The target is a peptidoglycan hydrolase-like protein with a peptidoglycan-binding domain, from Bacillaceae. Its sequence, possibly a single domain, is: MILRHGDRGKNVEQLQEDLLTLGENLPNYGADGHFGDETEAAVRSFQSRHNLHVDGVVGPETFGQIERLLAADEELYRVQVGAFSTRENAETIEEQLKNDGYDTYIVKG

The site is a mostly helical surface mixing acidic and nonpolar side chains. The binder is a nanobody that starts as: QVQLQESGGGLVQAGGSLRLSCAASGRTSNPHIMGWFRQAPGKEREFVAAIGRWSGVTKYVDSVKGRFTISRDNSKNTVYLEMNSLKPEDTAVYYCGASDDMRRSWYNLEKYDYWGQGTQVTVSS

Predicted structure:
Amino acid sequence: MILRHGDRGKNVEQLQEDLLTLGENLPNYGADGHFGDETEAAVRSFQSRHNLHVDGVVGPETFGQIERLLAADEELYRVQVGAFSTRENAETIEEQLKNDGYDTYIVKG
Amino acid sequence: QVQLQESGGGLVQAGGSLRLSCAASGRTSNPHIMGWFRQAPGKEREFVAAIGRWSGVTKYVDSVKGRFTISRDNSKNTVYLEMNSLKPEDTAVYYCGASDDMRRSWYNLEKYDYWGQGTQVTVSS
Repeated sequence: MILRHGDRGKNVEQLQEDLLTLGENLPNYGADGHFGDETEAAVRSFQSRHNLHVDGVVGPETFGQIERLLAADEELYRVQVGAFSTRENAETIEEQLKNDGYDTYIVKG
Repeated sequence: QVQLQESGGGLVQAGGSLRLSCAASGRTSNPHIMGWFRQAPGKEREFVAAIGRWSGVTKYVDSVKGRFTISRDNSKNTVYLEMNSLKPEDTAVYYCGASDDMRRSWYNLEKYDYWGQGTQVTVSS
């Protein structure tokens, strides 16, 4: 799949949302599903910031960098707060942490 | 619409290996994200592994790291799950899922747009 100036549709809208998420600007039209001058400028800015070929065309190289950056934002950092011989003891601590506003879960190892 | 077809399931002894395949077809046959989930009897469907279309980035649930390898052949629109050192706890129906949106969670089954019908993997002790 390649996206370029003049393209329209949901793939263009998704690209525009990706660029906004990754810190580019679409100040006049936003994610409107139309690959115009504003979207091309954002693509060129993205390509330049990430040392890609600056051609304003979104092909596999540019999609690949977008994918890597979006995937890195979804990494999970886990803190294990204890290990217990019974589930009831683990659930007691879990409930205390949830009452303090933390998301928690129990892993049986 | 994308259609997903799993294959490669079966019965294997603990310590054994299986390779699952999932072929994507339809008008948009090369989704941005493809992944594997599994559902054991009486449990919820849970994340196993996922792979991106463009950069080869992979993600795994901790319990399969080092034993399972996800890979993707974009020319065949097919994703694979190589499962080694299988344990009885890996027994489940394995489902292939796909998403057209790279911004969505790779771990959350609710963010996948397309699903196959599943393939049974049974690991005997």

All structures and binding effects here are computed estimates, and confirming them would take experiments. Numbering is sequential along each chain, and residues are the binder's unless marked as the target's. Each candidate is made from and compared with the parent sequence, the best design so far.

## Candidate 1

What does alanine in place of Ser55, in CDR2, do?

Result: The edit is predicted to be advantageous and is carried forward. Serine's side-chain hydrogen bond to target Glu67 disappears, but the backbones of Gly56 and Val57 now bond to that glutamate. Alanine may let the loop settle more closely around it.

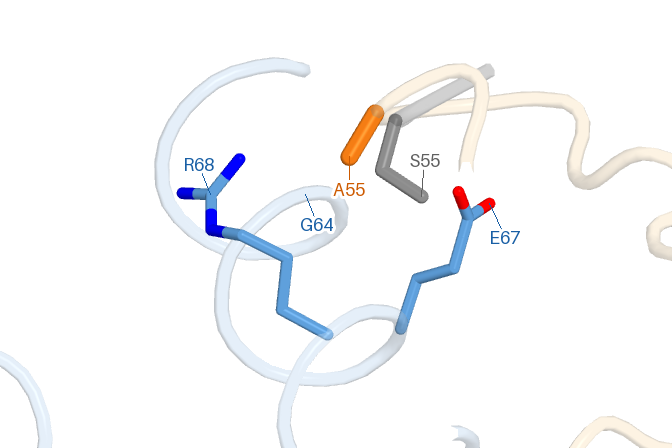
Alanine (orange) in place of Ser55 (gray), with target Gly64, Glu67 and Arg68 (blue). In every panel, a dashed line is a polar contact in that particular model; a bond that most other predictions lack is treated as absent in the text.

## Candidate 2

How does lysine in place of Arg104, in CDR3, fare?

Result: It is predicted to be tolerated, and the parent sequence stays. Either positive side chain only grazes target Glu74, so little seems to be at stake.

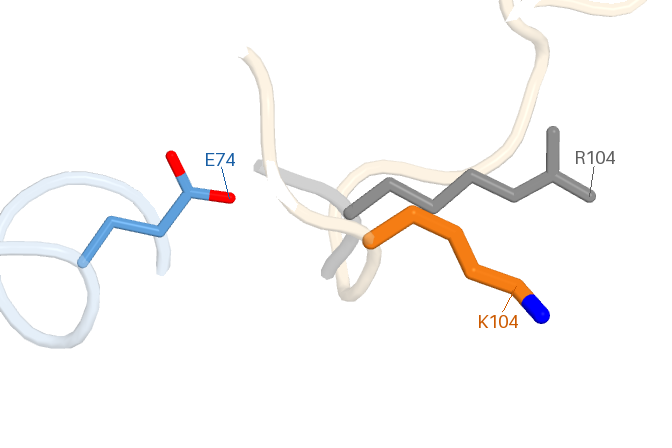
Lysine in place of Arg104, with target Glu74.

## Candidate 3

What follows from aspartate in place of Gly52, phenylalanine in place of Asp100 and leucine in place of Ser105?

Result: The calculation strongly disfavors this candidate. No reliable pose emerges to show the fate of the bonds from Asp100 to target Gln14 and from Ser105 to target Glu74. Asp52 might repel nearby target Glu67, but no edit can be singled out.

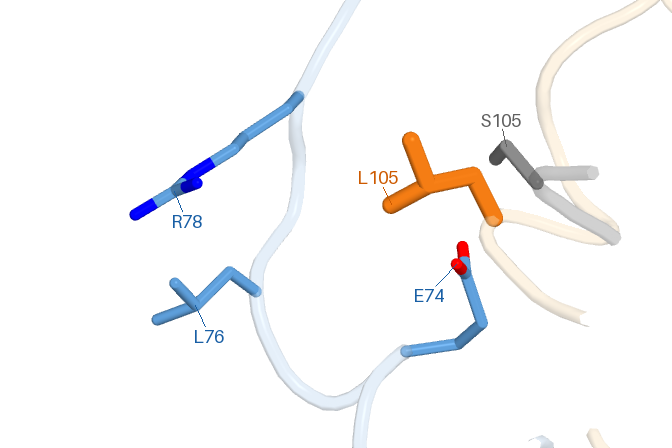
Leucine in place of Ser105, overlaid on the earlier pose, with target Glu74, Leu76 and Arg78.

## Candidate 4

How does CDR2 respond to leucine in place of Gly52, arginine in place of Gly56 and phenylalanine in place of Val57?

Result: This is a much poorer predicted binder. Leu52 presses against target Glu67 and Arg56 reaches target Pro60 and Phe63, but position 57 loses target Ala71 and the pose changes. The added bulk may prevent the loop's original fit.

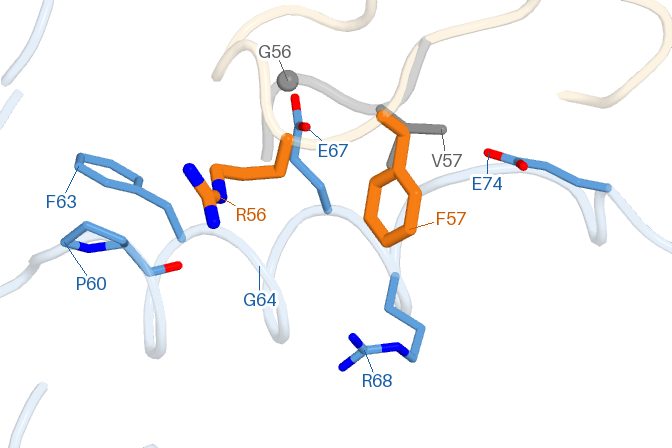
Phenylalanine in place of Val57 and arginine in place of Gly56, overlaid in the new pose, with target Phe63, Glu67 and Arg68.

## Candidate 5

What about arginine in place of Val57 and leucine in place of Arg103?

Result: The pair is predicted to be severely damaging, and the binder cannot be placed with confidence. Leucine cannot reproduce Arg103's salt bridge to target Asp18, while Arg57 would put positive charge where valine lay against target Arg68. Either could contribute.

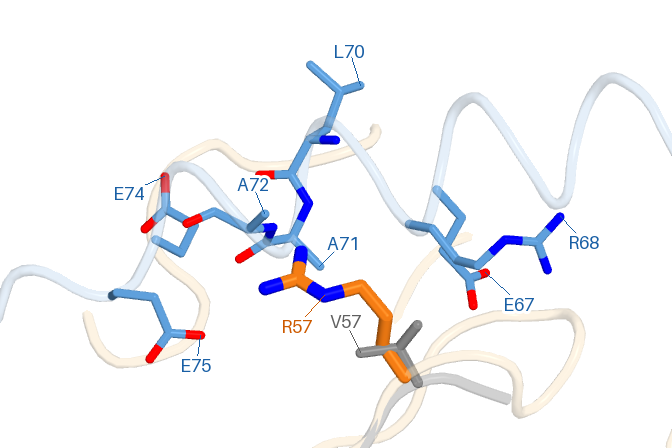
Arginine in place of Val57, overlaid on the earlier pose, with target Glu67, Arg68 and Ala71.

## Candidate 6

What is the effect of tryptophan in place of Asp101?

Result: Predicted binding is about the same, so the edit is not kept. Tryptophan removes a negative charge near target Asp18 and rests against target Lys10 and Gln14. However, Arg103 loses its salt bridge, which may cancel the benefit.

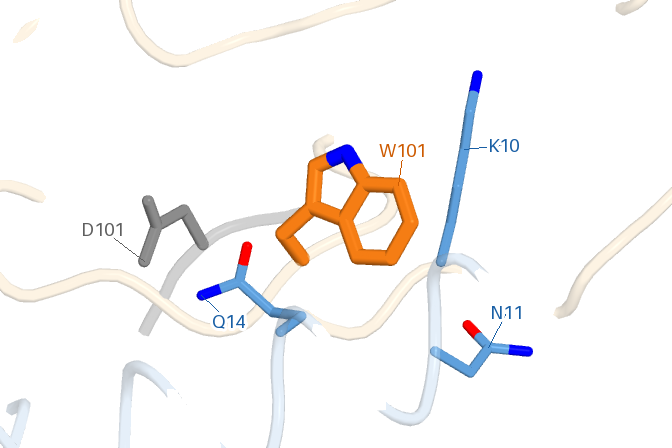
Tryptophan in place of Asp101, with target Lys10, Asn11 and Gln14.

## Candidate 7

How do asparagine in place of Asp101 and lysine in place of Arg104 fare together?

Result: The calculation favors them, and both enter the parent sequence. Neutral asparagine removes the like-charge pairing with target Asp18, while Arg103 keeps its salt bridge and gains a hydrogen bond to the backbone of target Gln14. Since Lys104 alone changes little, Asn101 is the likelier cause.

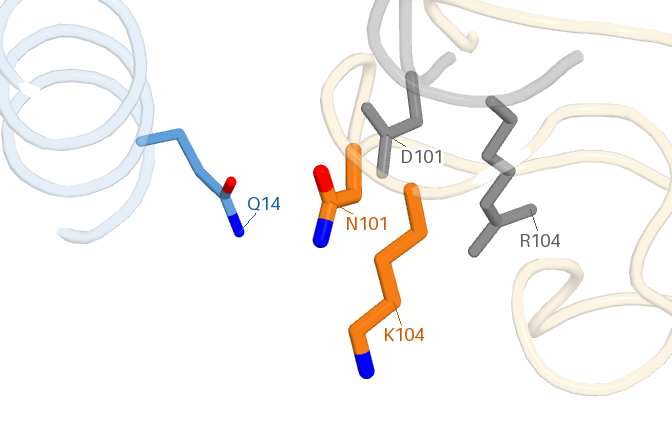
Asparagine in place of Asp101 and lysine in place of Arg104, with target Gln14.

## Candidate 8

What happens with aspartate in place of Gly52, histidine in place of Arg53 and asparagine in place of Val57?

Result: The set is heavily disfavored by the calculation and yields no dependable pose. All three positions border target Glu67 in the parent sequence, 53 and 57 through backbone hydrogen bonds. Disruption of that cradle is a plausible explanation.

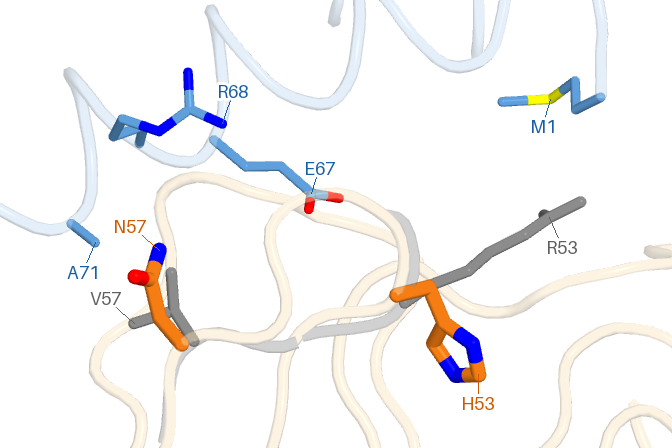
Asparagine in place of Val57 and histidine in place of Arg53, with target Glu67 and Arg68.

## Candidate 9

What do aspartate in place of Asn101 and tyrosine in place of Trp106 do?

Result: They make a poorer predicted binder. Negative charge returns beside target Asp18, and Arg103 loses its bond to target Gln14. The smaller ring at 106 still meets target Ala71 but leaves target Glu67. The restored charge is a reasonable suspect, though the edits are not separated here.

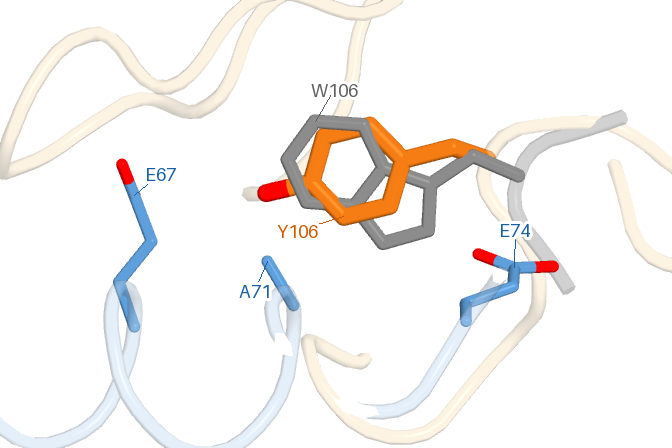
Tyrosine in place of Trp106, overlaid in the new pose, with target Glu67, Ala71 and Glu74.

## Candidate 10

What about histidine in place of Arg53, asparagine in place of Ser105 and glutamine in place of Trp106?

Result: The combination is predicted to be damaging. His53 preserves the backbone bond to target Glu67, but positions 105 and 106 lose all stable contact, including their bonds to target Glu74. An aromatic ring at 106 may help seat this stretch.

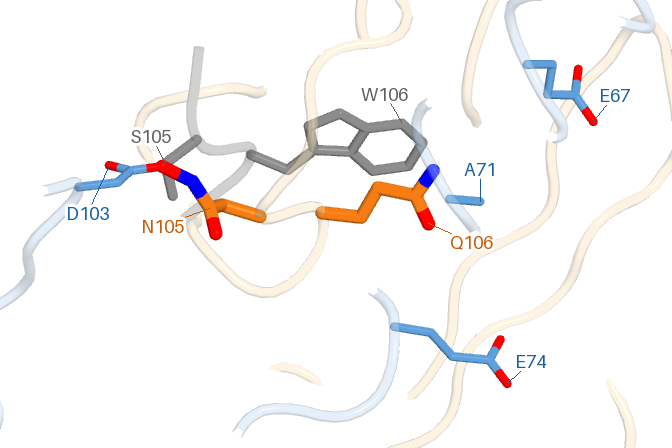
Glutamine in place of Trp106 and asparagine in place of Ser105, with target Glu67, Ala71 and Glu74.

## Candidate 11

How does CDR3 respond to threonine in place of Ser105, tyrosine in place of Trp106 and arginine in place of Tyr107?

Result: This is a better predicted binder and becomes the parent sequence. Positions 105 and 106 keep their backbone bonds to target Glu74. Where Tyr107 only brushed the surface, Arg107 adds another such bond and a salt bridge to target Glu75. That may outweigh Lys59's lost bridge to target Glu74, although credit belongs to the set.

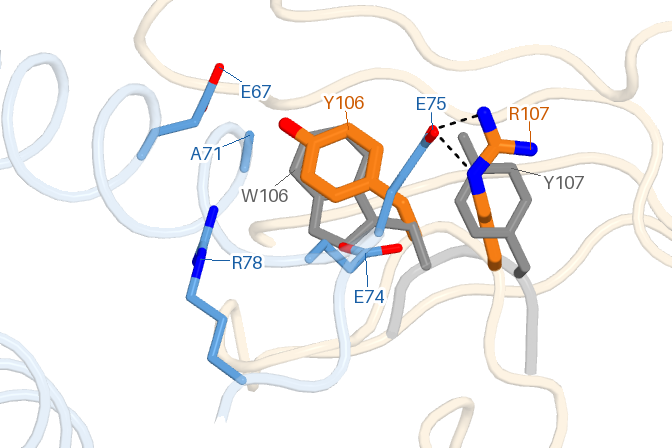
Tyrosine in place of Trp106 and arginine in place of Tyr107, with target Ala71, Glu74 and Glu75.

## Candidate 12

What does glutamine in place of Val57 change?

Result: The edit is predicted to be tolerated, without gain, so valine stays. Glutamine keeps the backbone bond and lies against the same target residues, Glu67, Arg68 and Ala71. New salt bridges elsewhere bring no evident benefit.

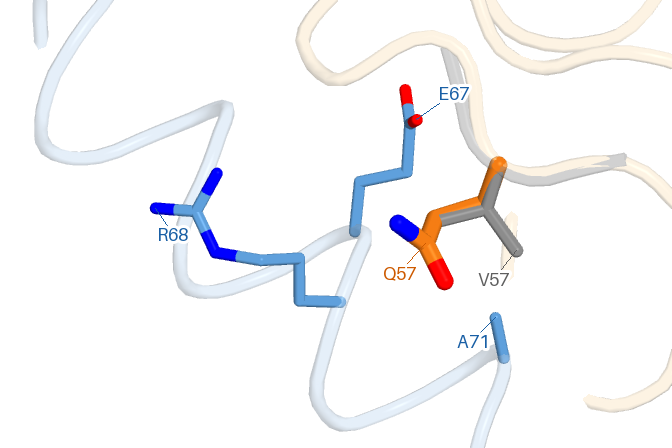
Glutamine in place of Val57, overlaid in the new pose, with target Glu67, Arg68 and Ala71.

## Candidate 13

What follows from tyrosine in place of Gly52, leucine in place of Trp54 and asparagine in place of Met102?

Result: Predicted binding is far poorer, with no trustworthy pose. In the parent sequence, Trp54 covers target Met1, Pro60 and Phe63, and Met102 meets target Ile66. Losing nonpolar coverage, crowding position 52, or both could be responsible.

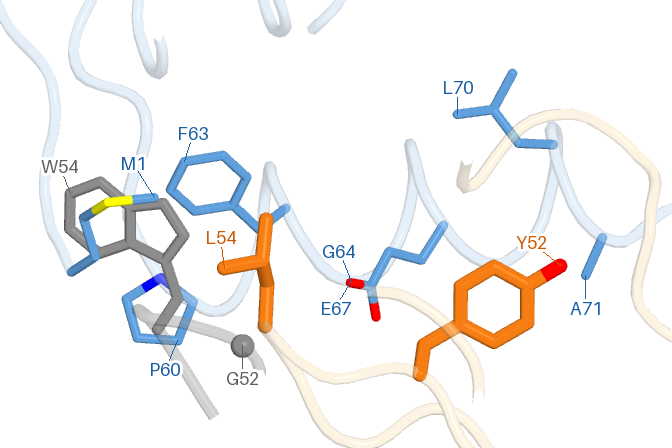
Leucine in place of Trp54 and tyrosine in place of Gly52, with target Met1, Pro60, Phe63 and Glu67.

## Candidate 14

How does asparagine in place of Gly52 fare alone?

Result: It is predicted to be severely damaging. The new side chain sits against target Glu67, which glycine scarcely contacted, and Gly56 and Val57 lose their backbone bonds to it. Glycine apparently leaves room for the glutamate to enter the loop.

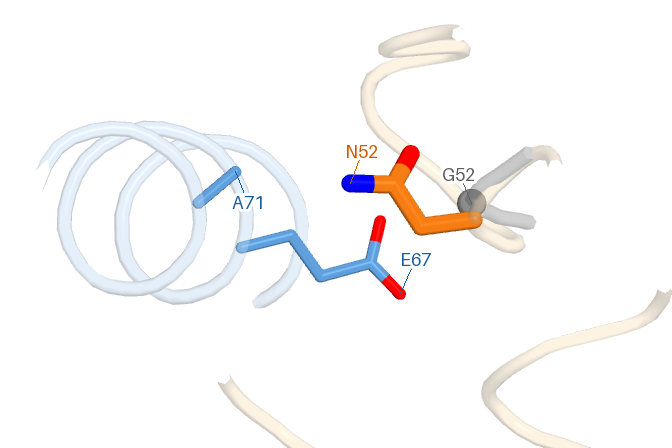
Asparagine in place of Gly52, with target Glu67 and Ala71.

## Candidate 15

What happens with tyrosine in place of Met102 and glycine in place of Tyr106?

Result: The calculation strongly disfavors the pair. Position 102 leaves target Ile66 and Glu67 for target Glu74, while position 106 loses target Ala71 and its backbone bond to target Glu74. New hydrogen bonds to target Gln14 seem unable to compensate.

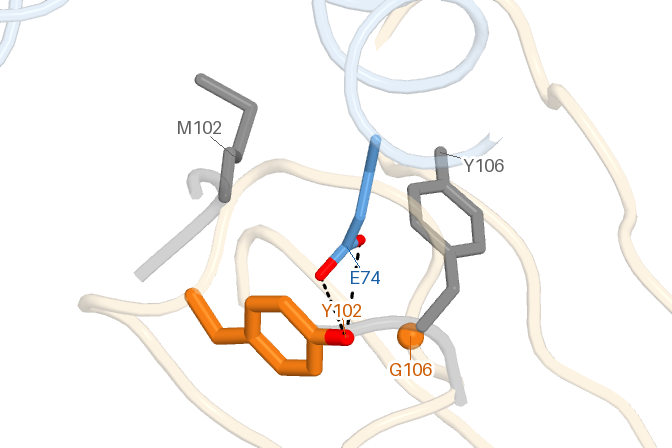
Tyrosine in place of Met102 and glycine in place of Tyr106, overlaid in the new pose, with target Glu74.

## Candidate 16

What do alanine in place of Gly52 and histidine in place of Arg53 do?

Result: They give a much poorer predicted binder. Ala52 rests against target Glu67 and His53 retains its backbone bond, while Arg103 loses its bonds to target Gln14. Even a methyl group may crowd position 52, but the contacts do not fully explain so large a drop, and histidine may contribute.

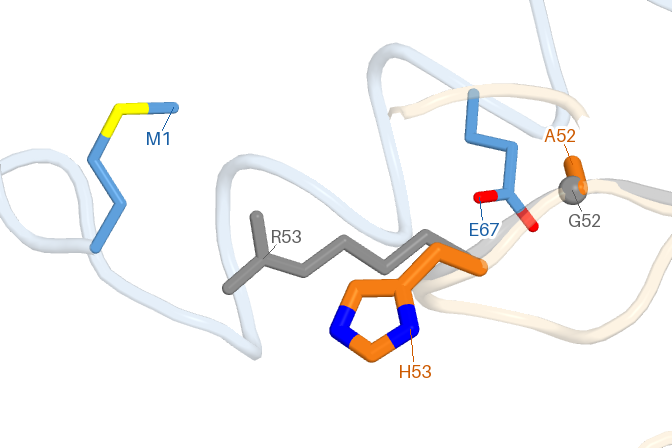
Histidine in place of Arg53 and alanine in place of Gly52, with target Met1 and Glu67.

## What the predictions favor

Candidate 11 is the best overall, a far better predicted binder than the start, with a confidently modelled interface. It carries Ala55, Asn101, Lys104, Thr105, Tyr106 and Arg107: QVQLQESGGGLVQAGGSLRLSCAASGRTSNPHIMGWFRQAPGKEREFVAAIGRWAGVTKYVDSVKGRFTISRDNSKNTVYLEMNSLKPEDTAVYYCGASDNMRKTYRNLEKYDYWGQGTQVTVSS

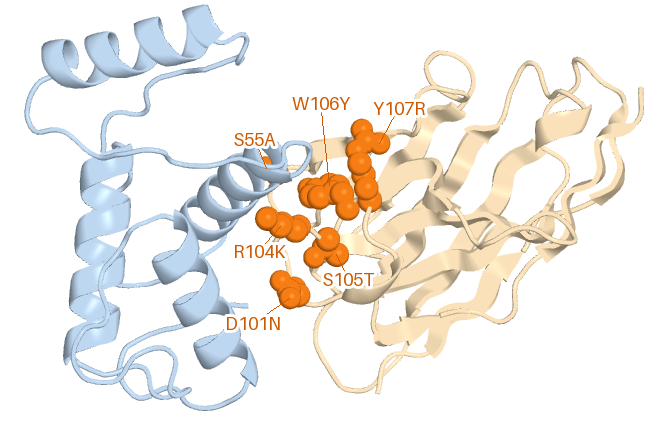
The final complex, with the target pale blue, the binder pale orange and the changed side chains as orange spheres.

The predictions favor a binder that holds two target glutamates with its backbone: residues 53 to 57 around target Glu67, and 105 to 107 at target Glu74. The first grip is best served by glycine at 52 and alanine at 55, with valine or glutamine at 57. The second appears to suit an aromatic ring at 106, alongside Arg107 pairing with target Glu75. Favored designs also retain nonpolar Trp54 and Met102 over target Phe63 and Ile66, and combine neutral Asn101 with Arg103's bridge to target Asp18.

The calculations argue against any side chain at 52 and against negative charge near target Asp18. More tentatively, since those edits come in groups, they discourage stripping the ring from 106 or replacing Trp54, Met102 or Arg103.